Mutating a nanobody against a bacterial YdhG-like protein

The target is a bacterial YdhG-like domain-containing protein: MGKLAEIKTKETDASIEDFINSVASEQKQKDSFTLIQLMQKLTMDNPKIWGTSIIGFGKLRYKSPSSGREVDWFKIGFSPRKANLTIYLCGDVKAQASSLEKLGKHKTGGGCIYINKLSDIDIKVLEEMLTTALSTKQ

The starting nanobody binder, numbered sequentially along its chain: QLQLVESGGGLVQAGGSLRLSCTASGSVLIMGWFRQGPGKEREFVASINFKYGNTYYADSVKGRFTISRDNAKNTLYLQMNSLKSEDTAVYYCAALGASGTAYGSYHWGKGTRVTVSS

A model of the two together, with the target as the first chain:
């Protein structure tokens, strides 16, 4: 059995507080704490910094379809970026098309939803979408 | 290491009230309550952001329980009203530390037992 493959995005010991305080936008700082409360409620897991900027919740083994390598991955998470708040569902976001229509202002890409701020969306719809994404994971 | 000390658990009749407290030894960002009933998984009860004051509640306790904080005393409270036998559990304080790293960012108290008799 070969050694498990490593990916660039890894779970770290970085400080959640220091990272959130480094985010220039007070609105993104507030939204980040709301997302932590929500995602801890949904997962019962602690937030961890993955890579340099992702706050991830939970842990699972992901097997790459192309390489067959297994790596650690988070179940759901978010990243407060300069341009947006990135929400990681880590699944098929387009499969939830009816919820996306009710969500509010957003863009999608891959397993992600991009928003400017939580006040642009219905957080109850986001909670439902995250719950659905979690139900498809181990 | 952030230390959390819970108090206020006890035996109460259904329909009664209890107030739980949890004092943290250092700065916190978020605090909350979780509980584990007999033979059940640990579940979320409520949380509060210590800076901004926004709260979250589990559906099963909304309207009956009130989470609050006292920043000066570094203390979390849970006011539990209209208690039901289903609320019987060990209640754990949890906190995301303000000075912490990602490891141990959420610290757990030892728990305080609440028993609701019918």
């Amino acid at each position: 059995m070969g050694k498990l493959a490593e990916i660039k995005t890894k779970e770290t010991d970085a400080s959640i507080e220091d990272f959130i305080n480094s985010v220039a936008s007070e609105q993104k700082q507030k939204d980040s704490f709301t997302l932590i409360q929500l995602m801890q409620k949904l997962t019962m897991d602690n937030p961890k910094i993955w890579g340099t900027s992702i706050i991830g919740f939970g842990k699972l083994r992901y097997k790459s379809p192309s390489s067959g390598r297994e790596v650690d991955w988070f179940k759901i998470g978010f990243s407060p970026r300069k341009a947006n708040l990135t929400i990681y569902l880590c699944g098929d976001v387009k499969a939830q098309a009816s919820s996306l229509e009710k969500l509010g202002k957003h863009k999608t890409g891959g397993g992600c939803i991009y928003i400017n701020k939580l006040s642009d969306i219905d957080i109850k719809v986001l909670e439902e979408m995250l719950t659905t994404a979690l139900s498809t994971k181990q | 290491q952030l230390q959390l000390v819970e108090s206020g658990g006890g035996l109460v009749q259904a329909g009664g009230s209890l107030r739980l407290s949890c004092t943290a030894s250092g700065s916190v960002l978020i605090m909350g309550w979780f509980r584990q009933g007999p033979g059940k998984e640990r579940e979320f009860v409520a949380s509060i952001n210590f800076k901004y004051g926004n709260t979250y509640y589990a559906d099963s306790v909304k309207g009956r329980f009130t989470i609050s904080r006292d920043n000066a005393k570094n203390t979390l409270y849970l006011q539990m009203n209209s208690l039901k036998s289903e609320d019987t559990a060990v209640y754990y304080c949890a906190a995301l530390g303000a000075s912490g790293t990602a490891y141990g960012s959420y610290h757990w108290g030892k728990g305080t037992r609440v028993t609701v008799s019918s």

Every structure and outcome here is a computed prediction, not a laboratory measurement.

What happens when binder Asn54 goes to Ser and Ser105 to Lys? Predicted affinity holds about steady, so the starting sequence remains the working design. Ser54 keeps a backbone hydrogen bond to target Gln37 but loses asparagine's other bonds to Thr34 and Gln37, which suggests they are dispensable. Neither residue at binder position 105 makes a lasting contact.

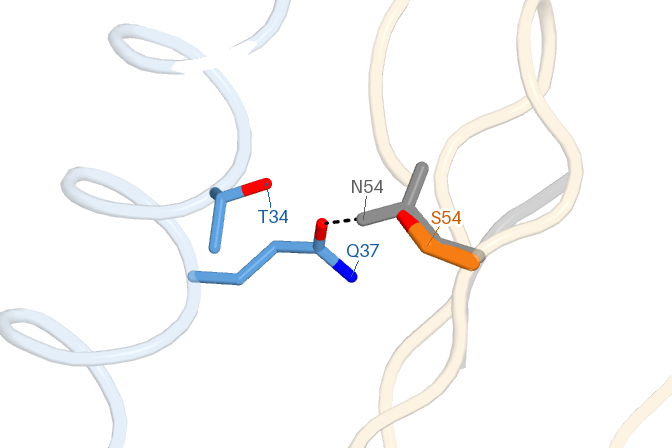
Asn54 to Ser beside target Thr34 and Gln37, with the old side chain gray, the new one orange and target residues blue. These views use one predicted model apiece and draw its polar contacts as dashes; a bond that most other predictions lack is treated as absent in the text.

How does the binder fare with Tyr56 to Asn and Thr101 to Arg? Predicted affinity falls. Tyr56 lies against target Thr34, Gln37, Leu38 and Lys41, a surface the smaller asparagine only grazes. Arg101 also loses threonine's faint contact with target Asp13 and Ser15. The missing ring is a plausible cause, though neither mutation is tested alone.

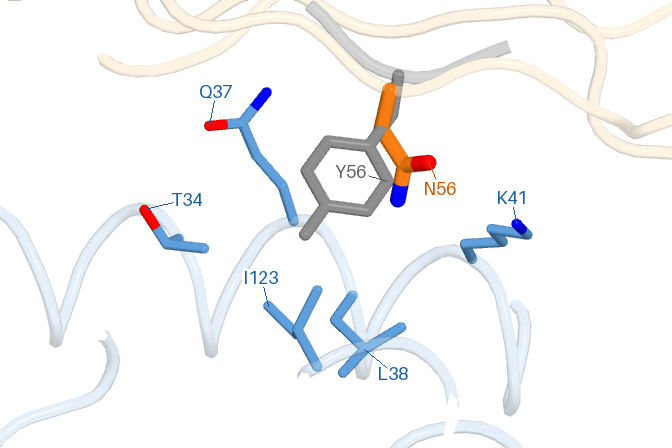
Tyr56 to Asn with target Thr34, Gln37, Leu38 and Lys41.

What about binder Tyr52 to Arg with Leu96 to Phe? Predicted affinity falls sharply. Tyr52 rests on target Lys30 and Phe33, and Leu96 on target Pro47. The mutant cannot be placed reliably, so its contacts offer no explanation.

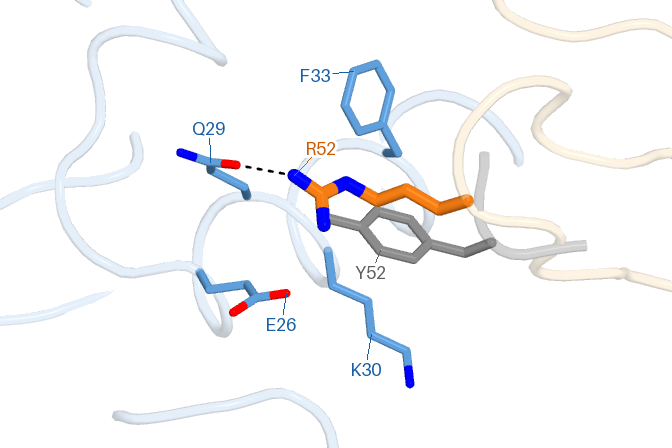
Tyr52 to Arg near target Lys30 and Phe33.

What follows from binder Asn49 to Tyr and Tyr103 to Lys? Predicted affinity falls. Tyr49 still meets target Phe33, but Lys103 gives up tyrosine's packing against target Asp13 and Lys48, only brushing the former. Binder Asn54 also loses hydrogen bonds to target Thr34 and Gln37. A new contact between binder Trp108 and target Met44 apparently does not compensate.

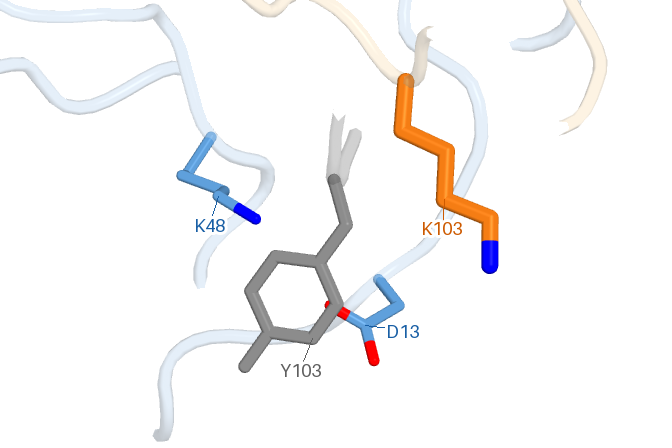
Tyr103 to Lys with target Asp13 and Lys48.

What if binder Ile30 goes to Val and Leu96 to Val? There is a large fall in predicted affinity. Ile30 sits against target Ile36 and Gln37, and Leu96 against target Pro47. Shortening both may leave these hydrophobic contacts underfilled, but there is no dependable model of the mutant complex to confirm it.

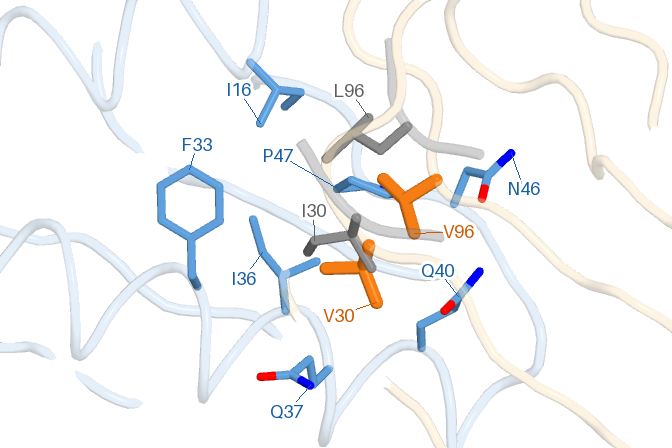
Ile30 to Val and Leu96 to Val near target Ile36, Gln37 and Pro47.

How do binder Tyr52 to Phe and Gly100 to Ser turn out? Predicted affinity rises, and both enter the working design. Without the hydroxyl, the ring keeps target Lys30 and Phe33 and also reaches Glu26 and Gln29, while binder Lys51 gains a hydrogen bond to target Asn21. These gains may outweigh the loss of backbone hydrogen bonds from binder positions 100 and 54 to target Ser15 and Gln37, and of binder Leu29's contact with Phe33.

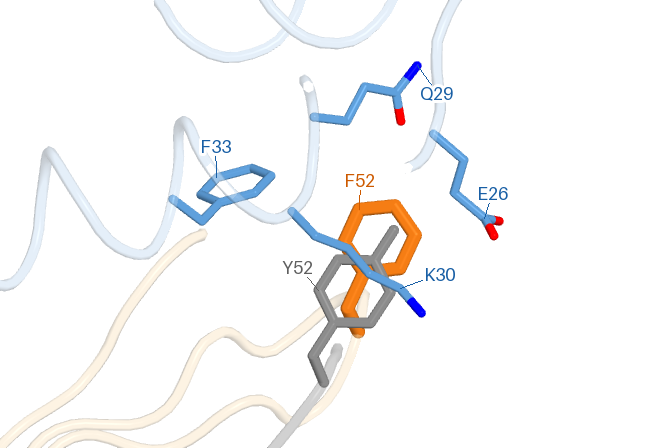
Tyr52 to Phe with target Glu26, Gln29, Lys30 and Phe33.

What comes of binder Leu29 to Tyr and Asn49 to Phe? Predicted affinity falls steeply. In the working design, Leu29 leans on target Ile16 and Glu17, and Asn49 on target Phe33. The larger rings may crowd these helices, although the mutant's placement is too uncertain to tell.

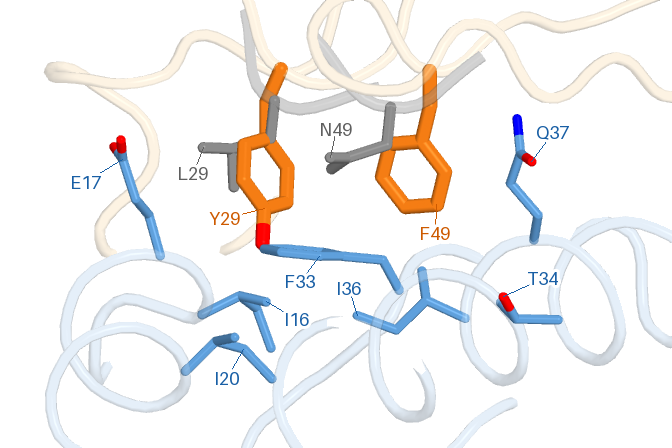
Leu29 to Tyr and Asn49 to Phe near target Ile16, Glu17 and Phe33.

And binder Ser47 to Tyr with Ser105 to Leu? Predicted affinity falls a long way. Tyr47 still touches target Gln37 but loses serine's hydrogen bonds to it, and binder Tyr56 comes off target Leu38. Leu105 makes fuller contact with target Asn46 than serine does. A bulky ring in a small polar site seems the likelier problem.

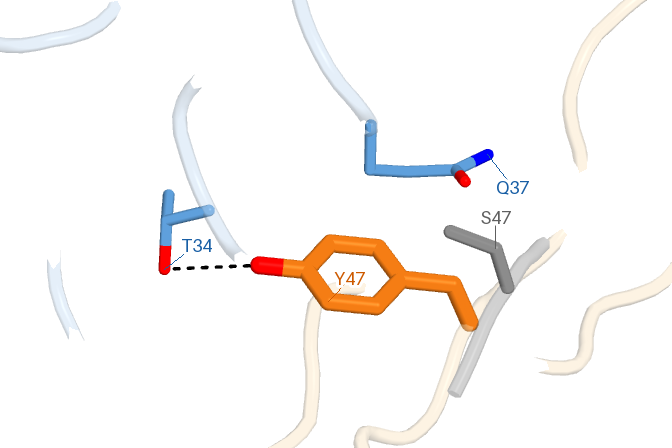
Ser47 to Tyr with target Thr34 and Gln37.

What does pairing binder Asn54 to Ser with Tyr103 to Thr do? Predicted affinity rises, and both mutations are kept. Ser54 only skims target Gln37, giving up hydrogen bonds to it and Thr34. Thr103 settles against target Asp13, whereas the working design's tyrosine meets Ser15. Since Ser54 also appears in the neutral first trial, threonine may be responsible, but the contacts do not clearly explain the gain.

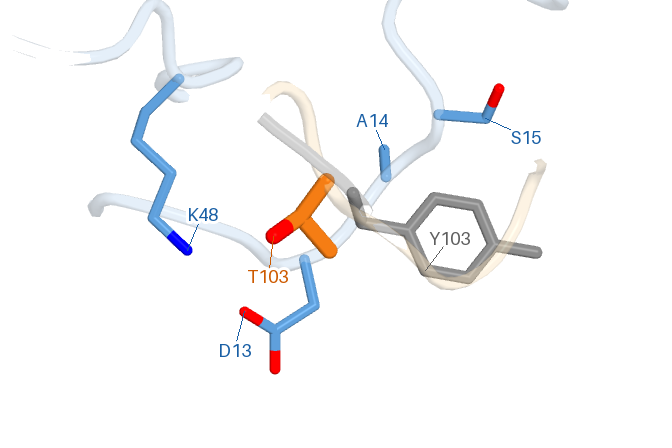
Tyr103 to Thr near target Asp13 and Ser15.

Where do binder Ser105 to Lys and Tyr106 to Leu lead? Predicted affinity rises, and the pair joins the working design. Ser105 hardly reaches target Asn46, whereas Lys105 forms a salt bridge with target Asp45. Leu106 trades tyrosine's contacts with target Gln40 and Pro47, and a backbone hydrogen bond to Asn46, for packing along the loop from Met44 to Asn46. Binder Ser54 also gains a backbone bond to target Gln37. Lys105 finds no partner in the first trial, so its salt bridge probably depends on the surrounding residues.

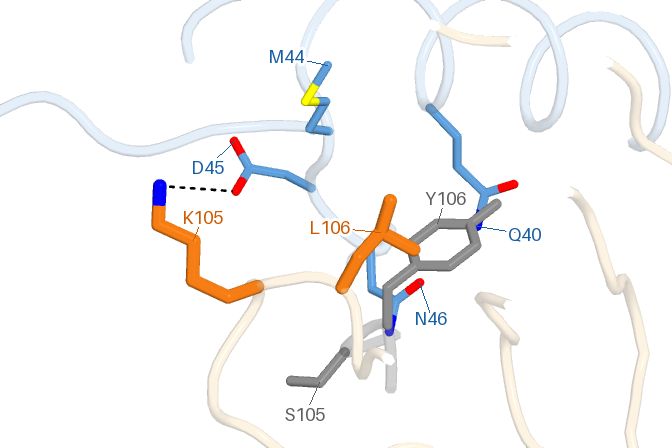
Ser105 to Lys and Tyr106 to Leu near target Met44, Asp45 and Asn46, with the old binder overlaid on the new pose.

What is the effect of binder Ile30 to Leu and Gly104 to Lys? Predicted affinity falls. Leu30 retains isoleucine's contacts with target Phe33, Ile36 and Gln37, but Lys104 loses glycine's backbone-to-backbone hydrogen bond with target Asn46. Glycine may allow a loop shape that lysine cannot easily adopt.

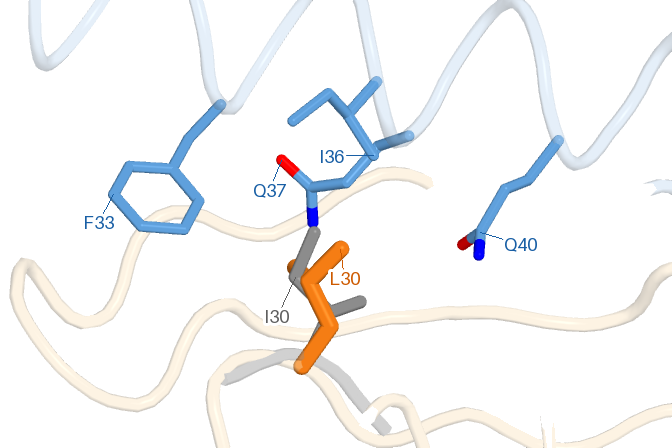
Ile30 to Leu with target Phe33, Ile36 and Gln37.

How does the binder respond to Leu96 to Tyr and Leu106 to Val? Its predicted affinity falls greatly. Tyr96 meets target Gln40 instead of Asn46 and Pro47, while Val106 keeps target Asn46 but loses Met44 and Asp45. Both mutations reduce coverage of the same loop, which probably accounts for the result.

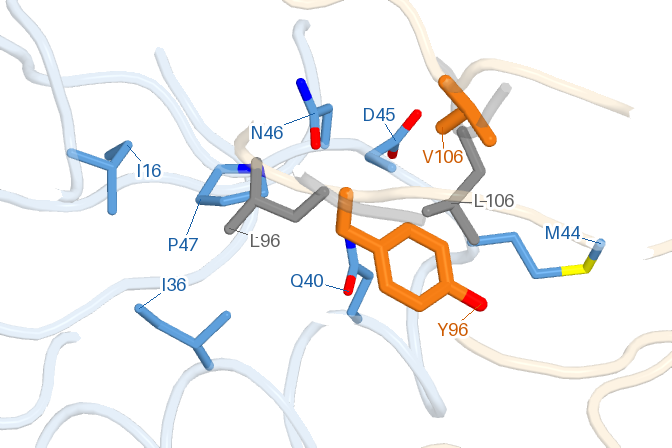
Leu96 to Tyr and Leu106 to Val near target Gln40 and Met44 through Pro47.

What about binder Gly97 to Ala and Ala102 to Val? Predicted affinity falls. Position 97 has no stable contact either way, and Val102 loses alanine's light touch on target Asp13 and Lys48. Binder Leu106 also leaves target Met44, suggesting that added bulk acts indirectly by reshaping the binder's loop.

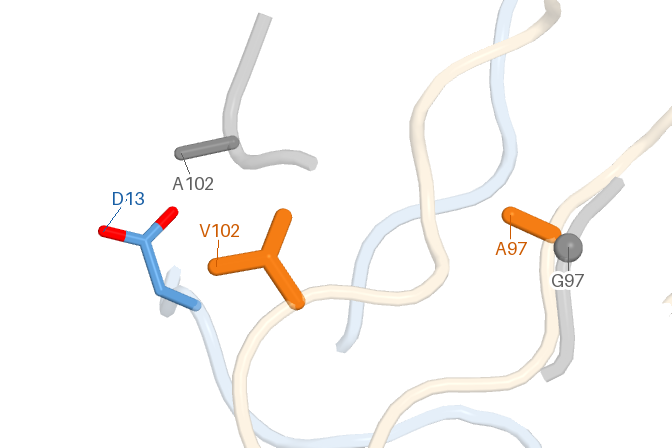
Gly97 to Ala and Ala102 to Val with target Asp13, the old binder overlaid on the new pose.

What happens with binder Leu96 to Arg and Leu106 to Tyr? Predicted affinity falls heavily. The leucines cover target Met44 through Pro47, and the mutant has no trustworthy bound position. Earlier working designs tolerate Tyr106, so suspicion rests on placing a charge at position 96.

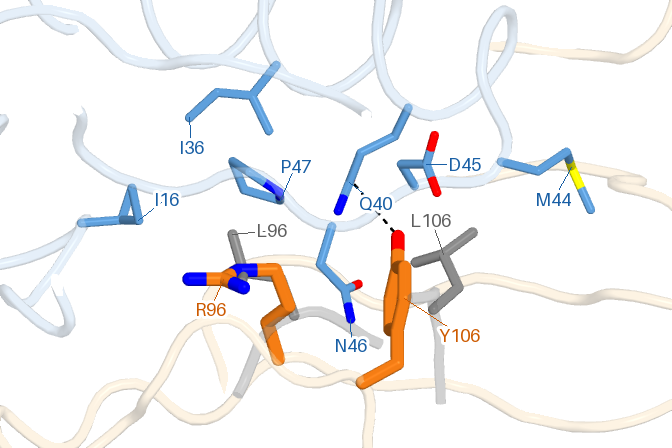
Leu96 to Arg and Leu106 to Tyr near target Met44 through Pro47.

How do binder Ser47 to Asp and Tyr56 to Phe compare? Predicted affinity is essentially unchanged, and neither is kept. Asp47 retains a hydrogen bond to target Gln37, though not the backbone one. Phe56 loses tyrosine's hydrogen bond to target Glu127 and contact with Lys41, but lies against Thr34, Gln37, Leu38 and Ile123. The new packing may offset those losses.

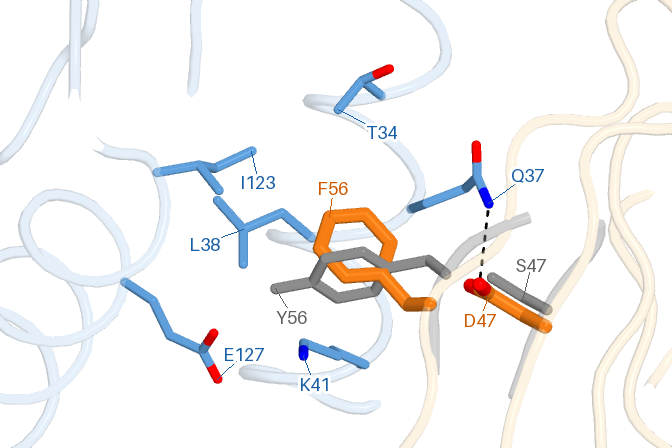
Ser47 to Asp and Tyr56 to Phe with target Gln37, Leu38, Ile123 and Glu127.

What if binder Leu29 goes to Lys and Ala98 to His? Predicted affinity falls sharply. Lys29 touches target Glu17 without forming a salt bridge and loses leucine's contact with Ile16. His98 loses alanine's slight contact with target Ser15 and Glu17, and binder Lys51 leaves target Phe33. Lost hydrophobic packing is a reasonable explanation.

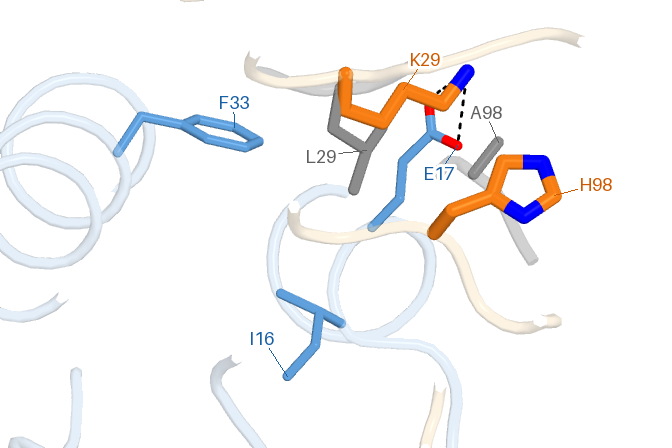
Leu29 to Lys and Ala98 to His with target Ile16, Glu17 and Phe33.

Which design is best overall? It carries Tyr52 to Phe, Asn54 to Ser, Gly100 to Ser, Tyr103 to Thr, Ser105 to Lys and Tyr106 to Leu. Its predicted affinity is far above the start's, and its interface is confidently modelled.

Its sequence is: QLQLVESGGGLVQAGGSLRLSCTASGSVLIMGWFRQGPGKEREFVASINFKFGSTYYADSVKGRFTISRDNAKNTLYLQMNSLKSEDTAVYYCAALGASSTATGKLHWGKGTRVTVSS

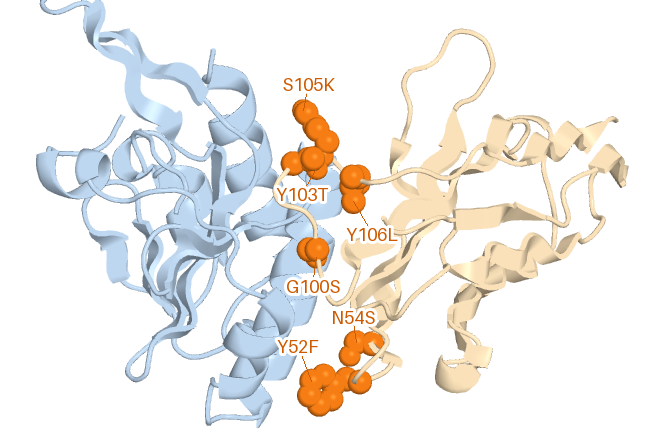
The final complex, with the target pale blue, the binder pale orange and mutated side chains as orange spheres.

What does this target want from a binder? Along the target's helices, the predictions favor aliphatic Leu29 and Ile30 against target Ile16, Phe33 and Ile36, and Phe52 against target Glu26 through Phe33. They also favor an aromatic ring at binder position 56 over target Leu38, and a small hydrogen-bonding residue at binder position 47 for target Gln37.

On the target's loop from Met44 to Pro47, they favor binder leucines at 96 and 106, glycine at 104 for its backbone bond, and lysine at 105 opposite target Asp45. They disfavor binders that replace Leu29, Ile30 or Leu96, put a ring at 47, remove the ring at 56, or add bulk at 97, 102 and 104. Because every trial pairs mutations, these preferences for individual positions remain inferences.